Ranked variants of a minibinder against a MarR family regulator

The target is a MarR family transcriptional regulator from Streptomyces.

Target sequence: MTTTLTSRERAAAQAYIRLMETARAVLTDPALAPMAVVHLSSPMAEADEALRRAGLSGNEARLLRLVSALRSPDGTVRP

Starting minibinder sequence: NSPKAIRRAINRIAVKFIKRIARFLLRSAKTLAKDDGETMKLIKKLEKEVNEAEPTDKGVITLIQIIFQLISIITSFIA

Modelled complex:
Amino acid sequence: MTTTLTSRERAAAQAYIRLMETARAVLTDPALAPMAVVHLSSPMAEADEALRRAGLSGNEARLLRLVSALRSPDGTVRP
Amino acid sequence: NSPKAIRRAINRIAVKFIKRIARFLLRSAKTLAKDDGETMKLIKKLEKEVNEAEPTDKGVITLIQIIFQLISIITSFIA
Repeated sequence: MTTTLTSRERAAAQAYIRLMETARAVLTDPALAPMAVVHLSSPMAEADEALRRAGLSGNEARLLRLVSALRSPDGTVRP
Repeated sequence: NSPKAIRRAINRIAVKFIKRIARFLLRSAKTLAKDDGETMKLIKKLEKEVNEAEPTDKGVITLIQIIFQLISIITSFIA
């Protein structure tokens, strides 16, 4: 790892992962999605706020590297 | 008090949330596909479709399909 990870950067990357996982789950059935999208409001707000606090809102390359690192760079599955 | 107005309001809220997610993913995809002209051409086409999507049932479905395409693109670069 060539960059220092702050606690705010870690929270932003985790919020990004949660948002993508929640979006995939909520949007799986397009017929239900208009009603189910309200479930995305909290993770969207959390991700947006976390990115702003970490200074990552305009730095998608850094965010994506942190997300990749948090998803286990060697493919380790969480027990 | 109109059923059409209520449905339109629901779709407007849904489209707003879904577009915000799509725009975030568009920035991620553009960053990753910077050197891939064919993929960048697809990403820019998807961006135009996101910007033009209407707050209708059809517009919601279109946006969801775009989000899944963007997730697929992003995953292919970071996986």

All structures and outcomes here come from computational prediction, not measurement, and real binding may differ.

1. What happens when a small alanine in the binder's first helix grows into a branched isoleucine, A14→I? Result: The mutation is expected to make little difference. A14 rests against the target's P34, whereas isoleucine meets the target's V37. Elsewhere, binder T31 picks up target L64, and binder V60 lets go of target P34. The contacts appear to be traded without net benefit, so the starting design remains the incumbent, the best design so far and the basis for the next round.

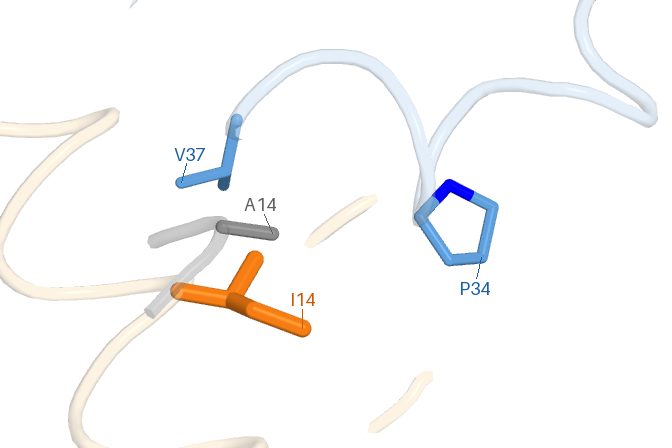
A14→I, with the old side chain in gray, the new one in orange, and target residues P34 and V37 in blue. Dashes in these pictures mark polar contacts in a single prediction; some don't hold up in repeat predictions, and the text doesn't count them.

2. Does it matter if a side chain in the binder's third helix is shortened by one carbon, I74→V? Result: No real change is expected. I74 only grazes the target's Y16, and valine makes similarly faint contact with target Y16 and L64. The missing carbon was probably doing little at the interface. The incumbent keeps I74.

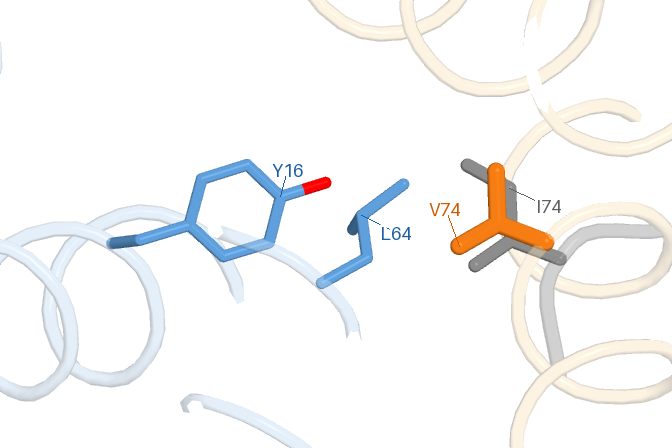
I74→V, shown with target residues Y16 and L64.

3. What about a deeper cut in the same helix, I61→A? Result: This is expected neither to help nor to hurt. I61 just brushes the target's P30, and alanine has no consistent partner on the target, while binder T31 gains contact with target L64. Position 61 seems to lie at the margin of the interface, where most of a side chain can go at little cost. The incumbent stands.

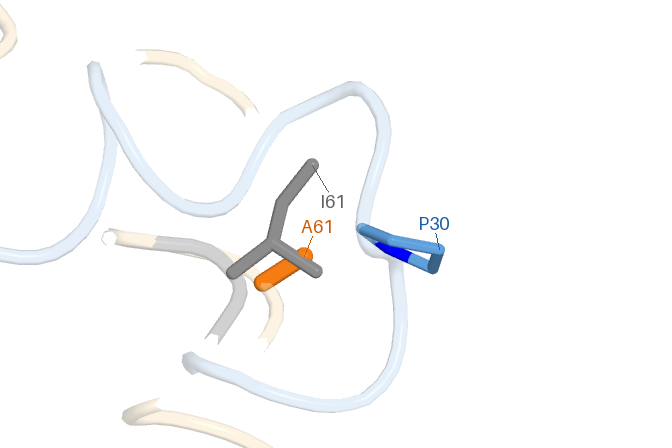
I61→A, shown with target residue P30.

4. Back in the first helix, how does the binder respond to the shorter side chain of L25→V? Result: The mutation is expected to hurt. Although L25 only lightly touches the target's Y16 and M20, the valine variant cannot be placed on the target with confidence. Valine has less reach than leucine and, because it branches next to the backbone, is less comfortable in a helix. Either could explain the loss, and L25 stays.

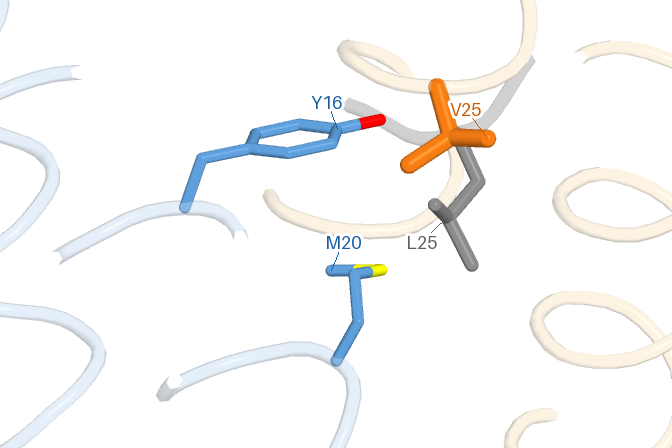
L25→V beside the target's Y16 and M20.

5. Suppose an aromatic ring replaces an isoleucine in the third helix, I67→Y. What follows? Result: Tyrosine is expected to hurt. I67 lies against the target's L27, a pairing of two aliphatic side chains, and with tyrosine the prediction no longer settles on a reliable complex. A long, rigid ring with a polar tip may be a poor fit for this nonpolar spot. The incumbent retains I67.

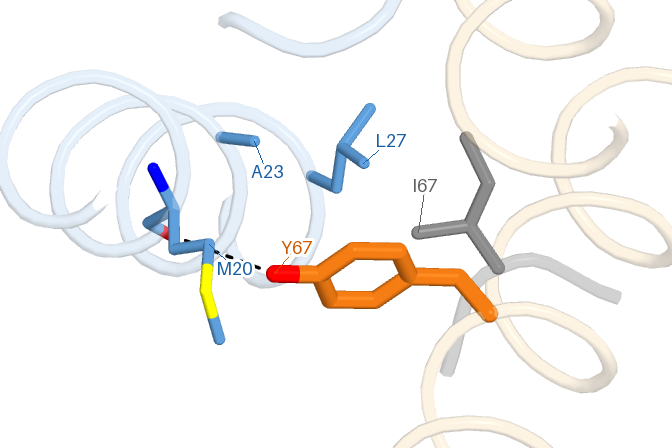
I67→Y with the target's M20, A23 and L27.

6. What comes of exchanging one small polar residue for another in the first helix, T31→N? Result: The exchange is expected to hurt. T31 sits against the target's A61, while the asparagine variant has an uncertain position on the target. Threonine carries a methyl group that can pack against alanine, and asparagine offers a polar amide instead. This suggests that the nonpolar side of T31 matters, and the threonine is kept.

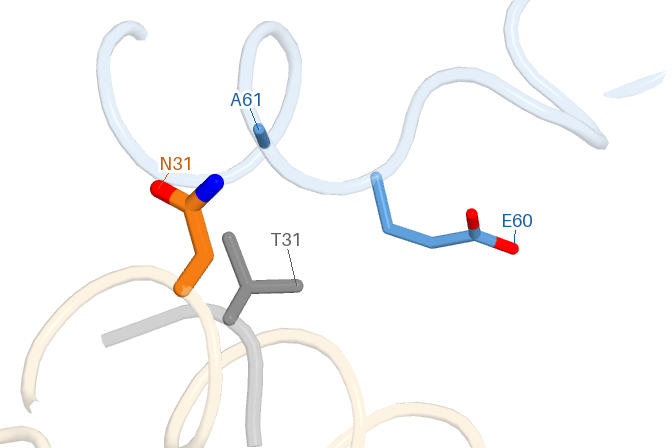
T31→N near target residues E60 and A61.

7. How does the design fare when a ring in the third helix gives way to an aliphatic side chain, F68→L? Result: Leucine is expected to help a great deal. F68 contacts the target's R24 and L27, whereas L68 contacts the target's L27 and T28. The binder's first helix changes partners too: F17 gains target L40, F24 gains target M44, and T31 gains target L64. Meanwhile, binder I18 leaves target V37, and binder V60 leaves target P34. One reading is that the smaller side chain lets the whole binder seat itself better. F68→L is carried forward in the new incumbent.

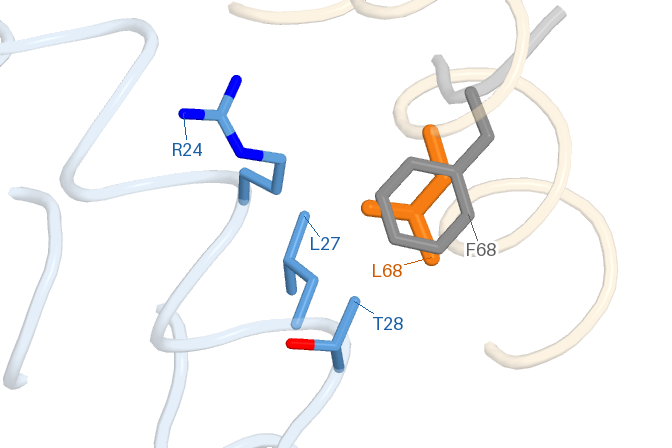
F68→L alongside target residues R24, L27 and T28.

8. What if a charged residue in the first helix becomes aromatic, R27→Y? Result: This is expected to hurt badly. The binder's R27 lies along the target's E60 and forms a salt bridge with it. With tyrosine, no dependable arrangement of the two proteins emerges. A neutral ring cannot replace the charge pair, and its bulk may also be hard to accommodate there. R27 remains.

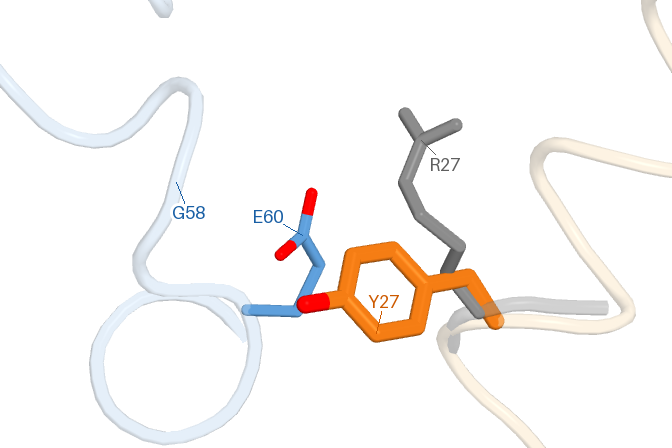
R27→Y, with target residues G58 and E60 drawn.

9. What does trading a ring for a branched chain do in the first helix, F17→I? Result: The expected effect is about neutral. F17 covers the target's V37, L40, S41 and M44, and isoleucine keeps all but M44. Binder A14 and I18 gain target V37, and binder I64 gains target A33, while binder L68 loses target T28 and binder I78 loses target R71. A sizeable hydrophobic side chain apparently serves here whether or not it is aromatic. With no clear gain, the incumbent keeps F17.

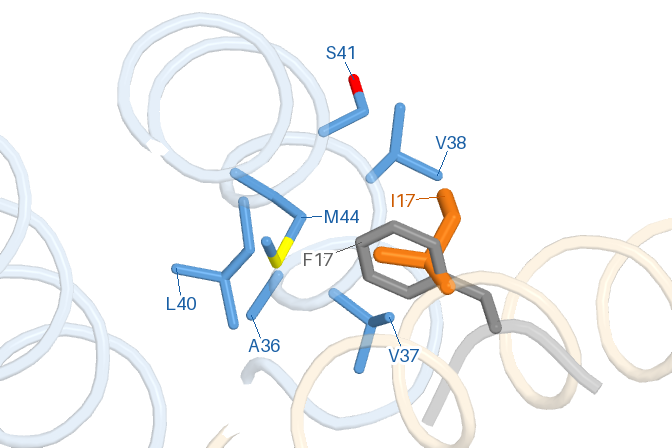
F17→I among target residues including V37, L40, S41 and M44.

10. And if the same position becomes small and polar, F17→S? Result: Serine is expected to hurt. It holds on to the target's V37 but gives up target L40, S41 and M44. Binder A14 again gains target V37, and binder I64 again gains target A33, without making up the difference. Taken with the previous round, this suggests that position 17 needs enough nonpolar bulk to cover a largely hydrophobic patch. F17 stays.

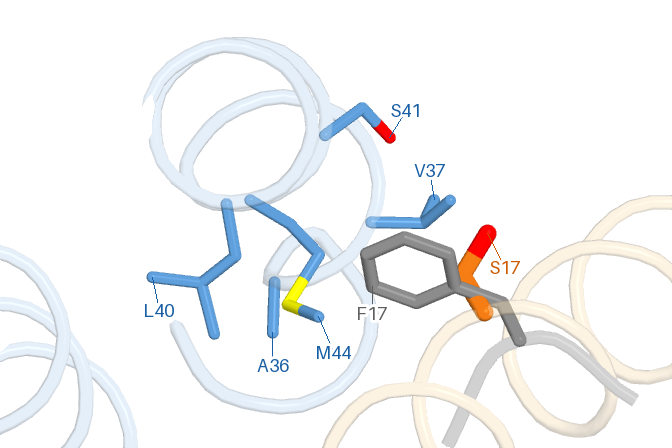
F17→S with the target's A36, V37, L40, S41 and M44.

11. How is a long, positively charged side chain received in the third helix, I71→R? Result: It is expected to hurt severely. The binder's I71 nestles among the target's M20, A23 and R24, and the arginine variant yields no trustworthy placement. The likely trouble is that a charge enters a mostly nonpolar site, next to a target arginine that would repel it. The incumbent is unchanged.

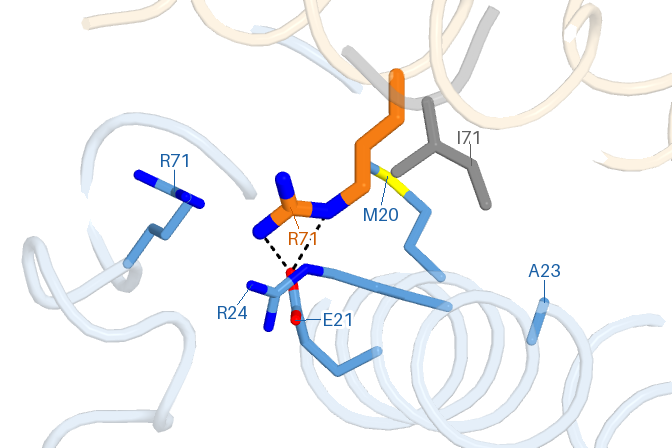
I71→R with target residues M20, E21, A23, R24 and R71.

12. What is the effect of moving a side chain's branch point in the first helix, I18→L? Result: The mutation is expected to help greatly. In the incumbent, I18 has no stable contact with the target, and leucine merely skims the target's A36. These contacts do not explain so large a gain. Leucine favors helices more than isoleucine does and might fit the binder's own fold better, but that is conjecture. I18→L joins F68→L in the incumbent.

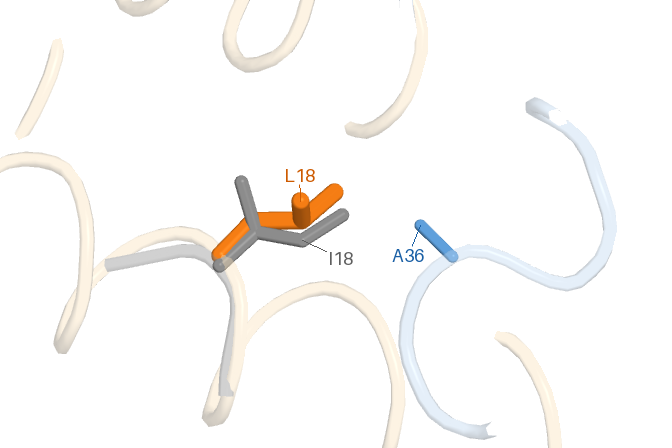
I18→L next to the target's A36.

13. Returning to the third helix, what does a larger hydrophobic residue do, I71→F? Result: Phenylalanine is expected to hurt a great deal. In the current incumbent, I71 contacts the target's A23 and R24. The ring keeps both and adds target M20, but binder L68 loses target L27, and binder F17 loses target M44. The extra bulk may prop the surfaces apart. Since arginine also fares badly, size as well as polarity seems to matter at this position, and I71 is retained.

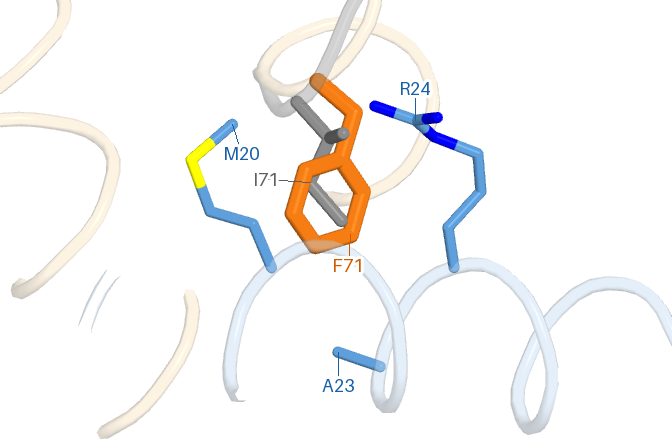
I71→F beside target residues M20, A23 and R24.

14. What happens when an arginine in the first helix is cut back to a methyl group, R27→A? Result: The cut is expected to hurt. Alanine still touches the target's E60, but the salt bridge is gone. Alanine and tyrosine differ widely in size, yet both remove the positive charge and both fall behind, which points to the charge pair as the useful feature. The incumbent holds on to R27.

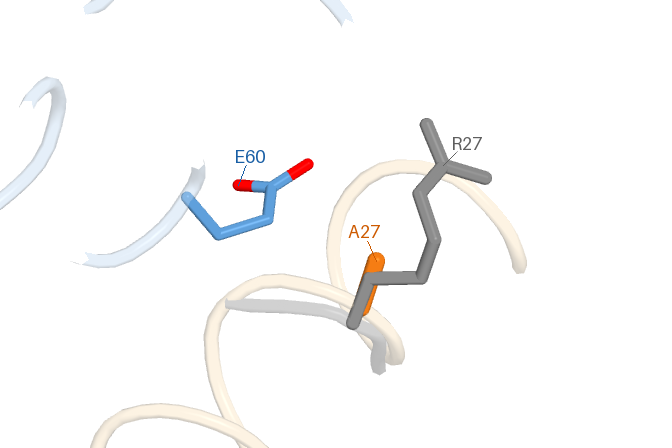
R27→A, shown with the target's E60.

15. What follows from turning a leucine in the first helix into a ring, L25→F? Result: This mutation is expected to help. Where L25 only brushes the target's Y16 and M20, phenylalanine packs against both and reaches target L19. Binder I78 also gains a backbone hydrogen bond to target S68. In exchange, binder F17 and R20 lose target M44, and binder I74 loses target M20. The order of valine, then leucine, then phenylalanine suggests a hydrophobic space that the larger residue fills better. L25→F enters the incumbent alongside I18→L + F68→L.

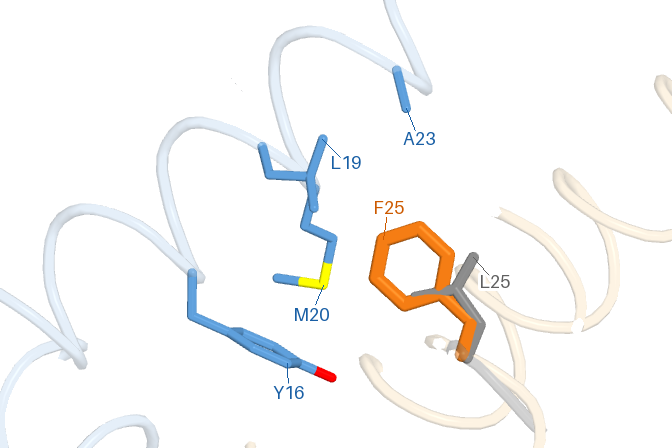
L25→F with the target's Y16, L19, M20 and A23.

16. One position earlier in that helix, how does a different kind of ring compare, F24→H? Result: Histidine is expected to hurt. The binder's F24 spans the target's Y16, L19, M44 and L51, and histidine keeps only Y16. Binder I74 regains target M20, which is not enough to compensate. A smaller, more polar ring is probably a poor partner for leucine and methionine, so F24 stays.

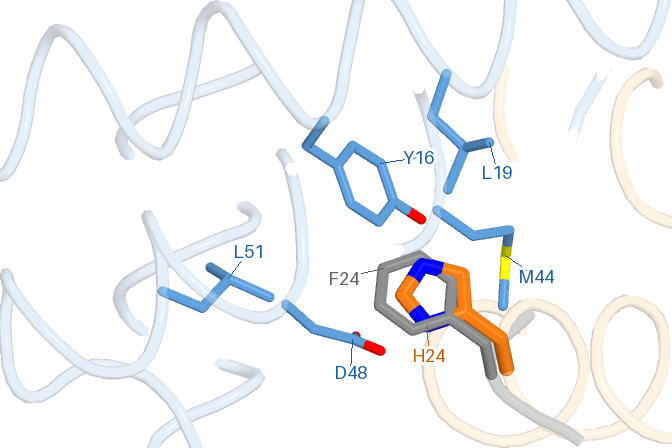
F24→H among target residues Y16, L19, M44, D48 and L51.

17. What does a long aromatic side chain with a hydroxyl group bring to the first helix, L18→Y? Result: It is expected to hurt. Leucine only grazes the target's A36, whereas tyrosine presses against target L27 and A36 and forms a hydrogen bond to the backbone of target A33, in a loop. Binder R20 also regains target M44. The added contacts do not account for the decline, though fitting the ring in may carry a cost in strain. The incumbent keeps L18.

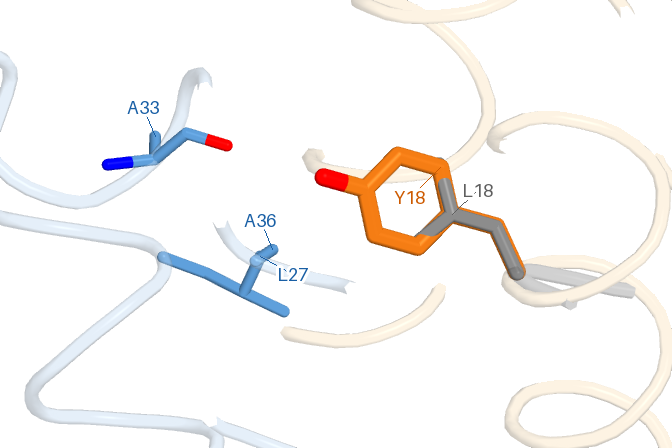
L18→Y near the target's L27, A33 and A36.

18. How does an isoleucine-to-leucine swap play out one turn further along that helix, I21→L? Result: Little change is expected either way. I21 contacts the target's L40, while leucine turns to target L19 and M44, and binder F17 and R20 both regain target M44. One set of hydrophobic contacts seems to substitute for another of similar worth. I21 remains in the incumbent.

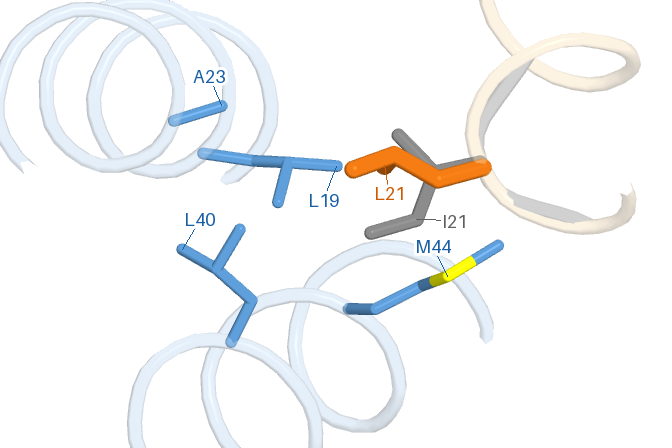
I21→L with target residues L19, A23, L40 and M44.

The best design overall is the incumbent from round 15, which carries I18→L + L25→F + F68→L. It ranks far above the starting design, and its interface is predicted with confidence.

Final sequence: NSPKAIRRAINRIAVKFLKRIARFFLRSAKTLAKDDGETMKLIKKLEKEVNEAEPTDKGVITLIQIILQLISIITSFIA

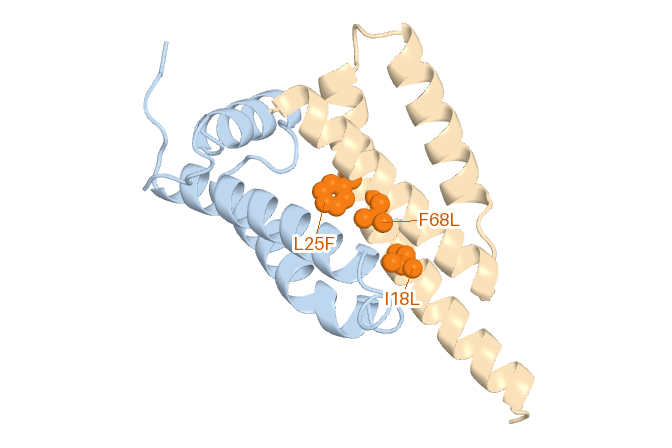
The whole final complex, with the target in pale blue, the binder in pale orange, and the side chains of I18→L + L25→F + F68→L as orange spheres.

So what does this target want from a binder? The predictions favor a mostly hydrophobic face built from the binder's first and third helices. On the first, they favor phenylalanine at both 24 and 25, which together cover the target's Y16, L19, M20, M44 and L51. Binder position 17 takes a substantial nonpolar residue, phenylalanine or isoleucine, over target V37, L40 and S41, and position 21 accepts isoleucine or leucine. Leucine is preferred at 18, despite its slight contact.

Polar residues border this patch. The predictions favor arginine at binder position 27, paired with target E60, and threonine over asparagine at 31, against target E60, A61 and L64. The final model also has a salt bridge from binder R20 to target D48, a hydrogen bond from binder S28 to target Y16, and packing of binder L32 against target L64, though no round tests these binder positions.

On the third helix, the predictions favor medium-sized aliphatic side chains: I67 against target L27, L68 against target R24, L27 and T28, and I71 against target M20, A23 and R24. Binder I64 also meets target L27, and binder I78 meets target S68 and R71. Trimming binder positions 61 or 74 makes little difference.

The predictions disfavor aromatic rings at binder positions 18, 67, 68 and 71, arginine at 71, and loss of the positive charge at 27. They also weigh against smaller or more polar residues in the hydrophobic face, such as serine at 17, histidine at 24 and valine at 25. Throughout, they appear to reward a side chain that fits its site over one that simply touches more of the target.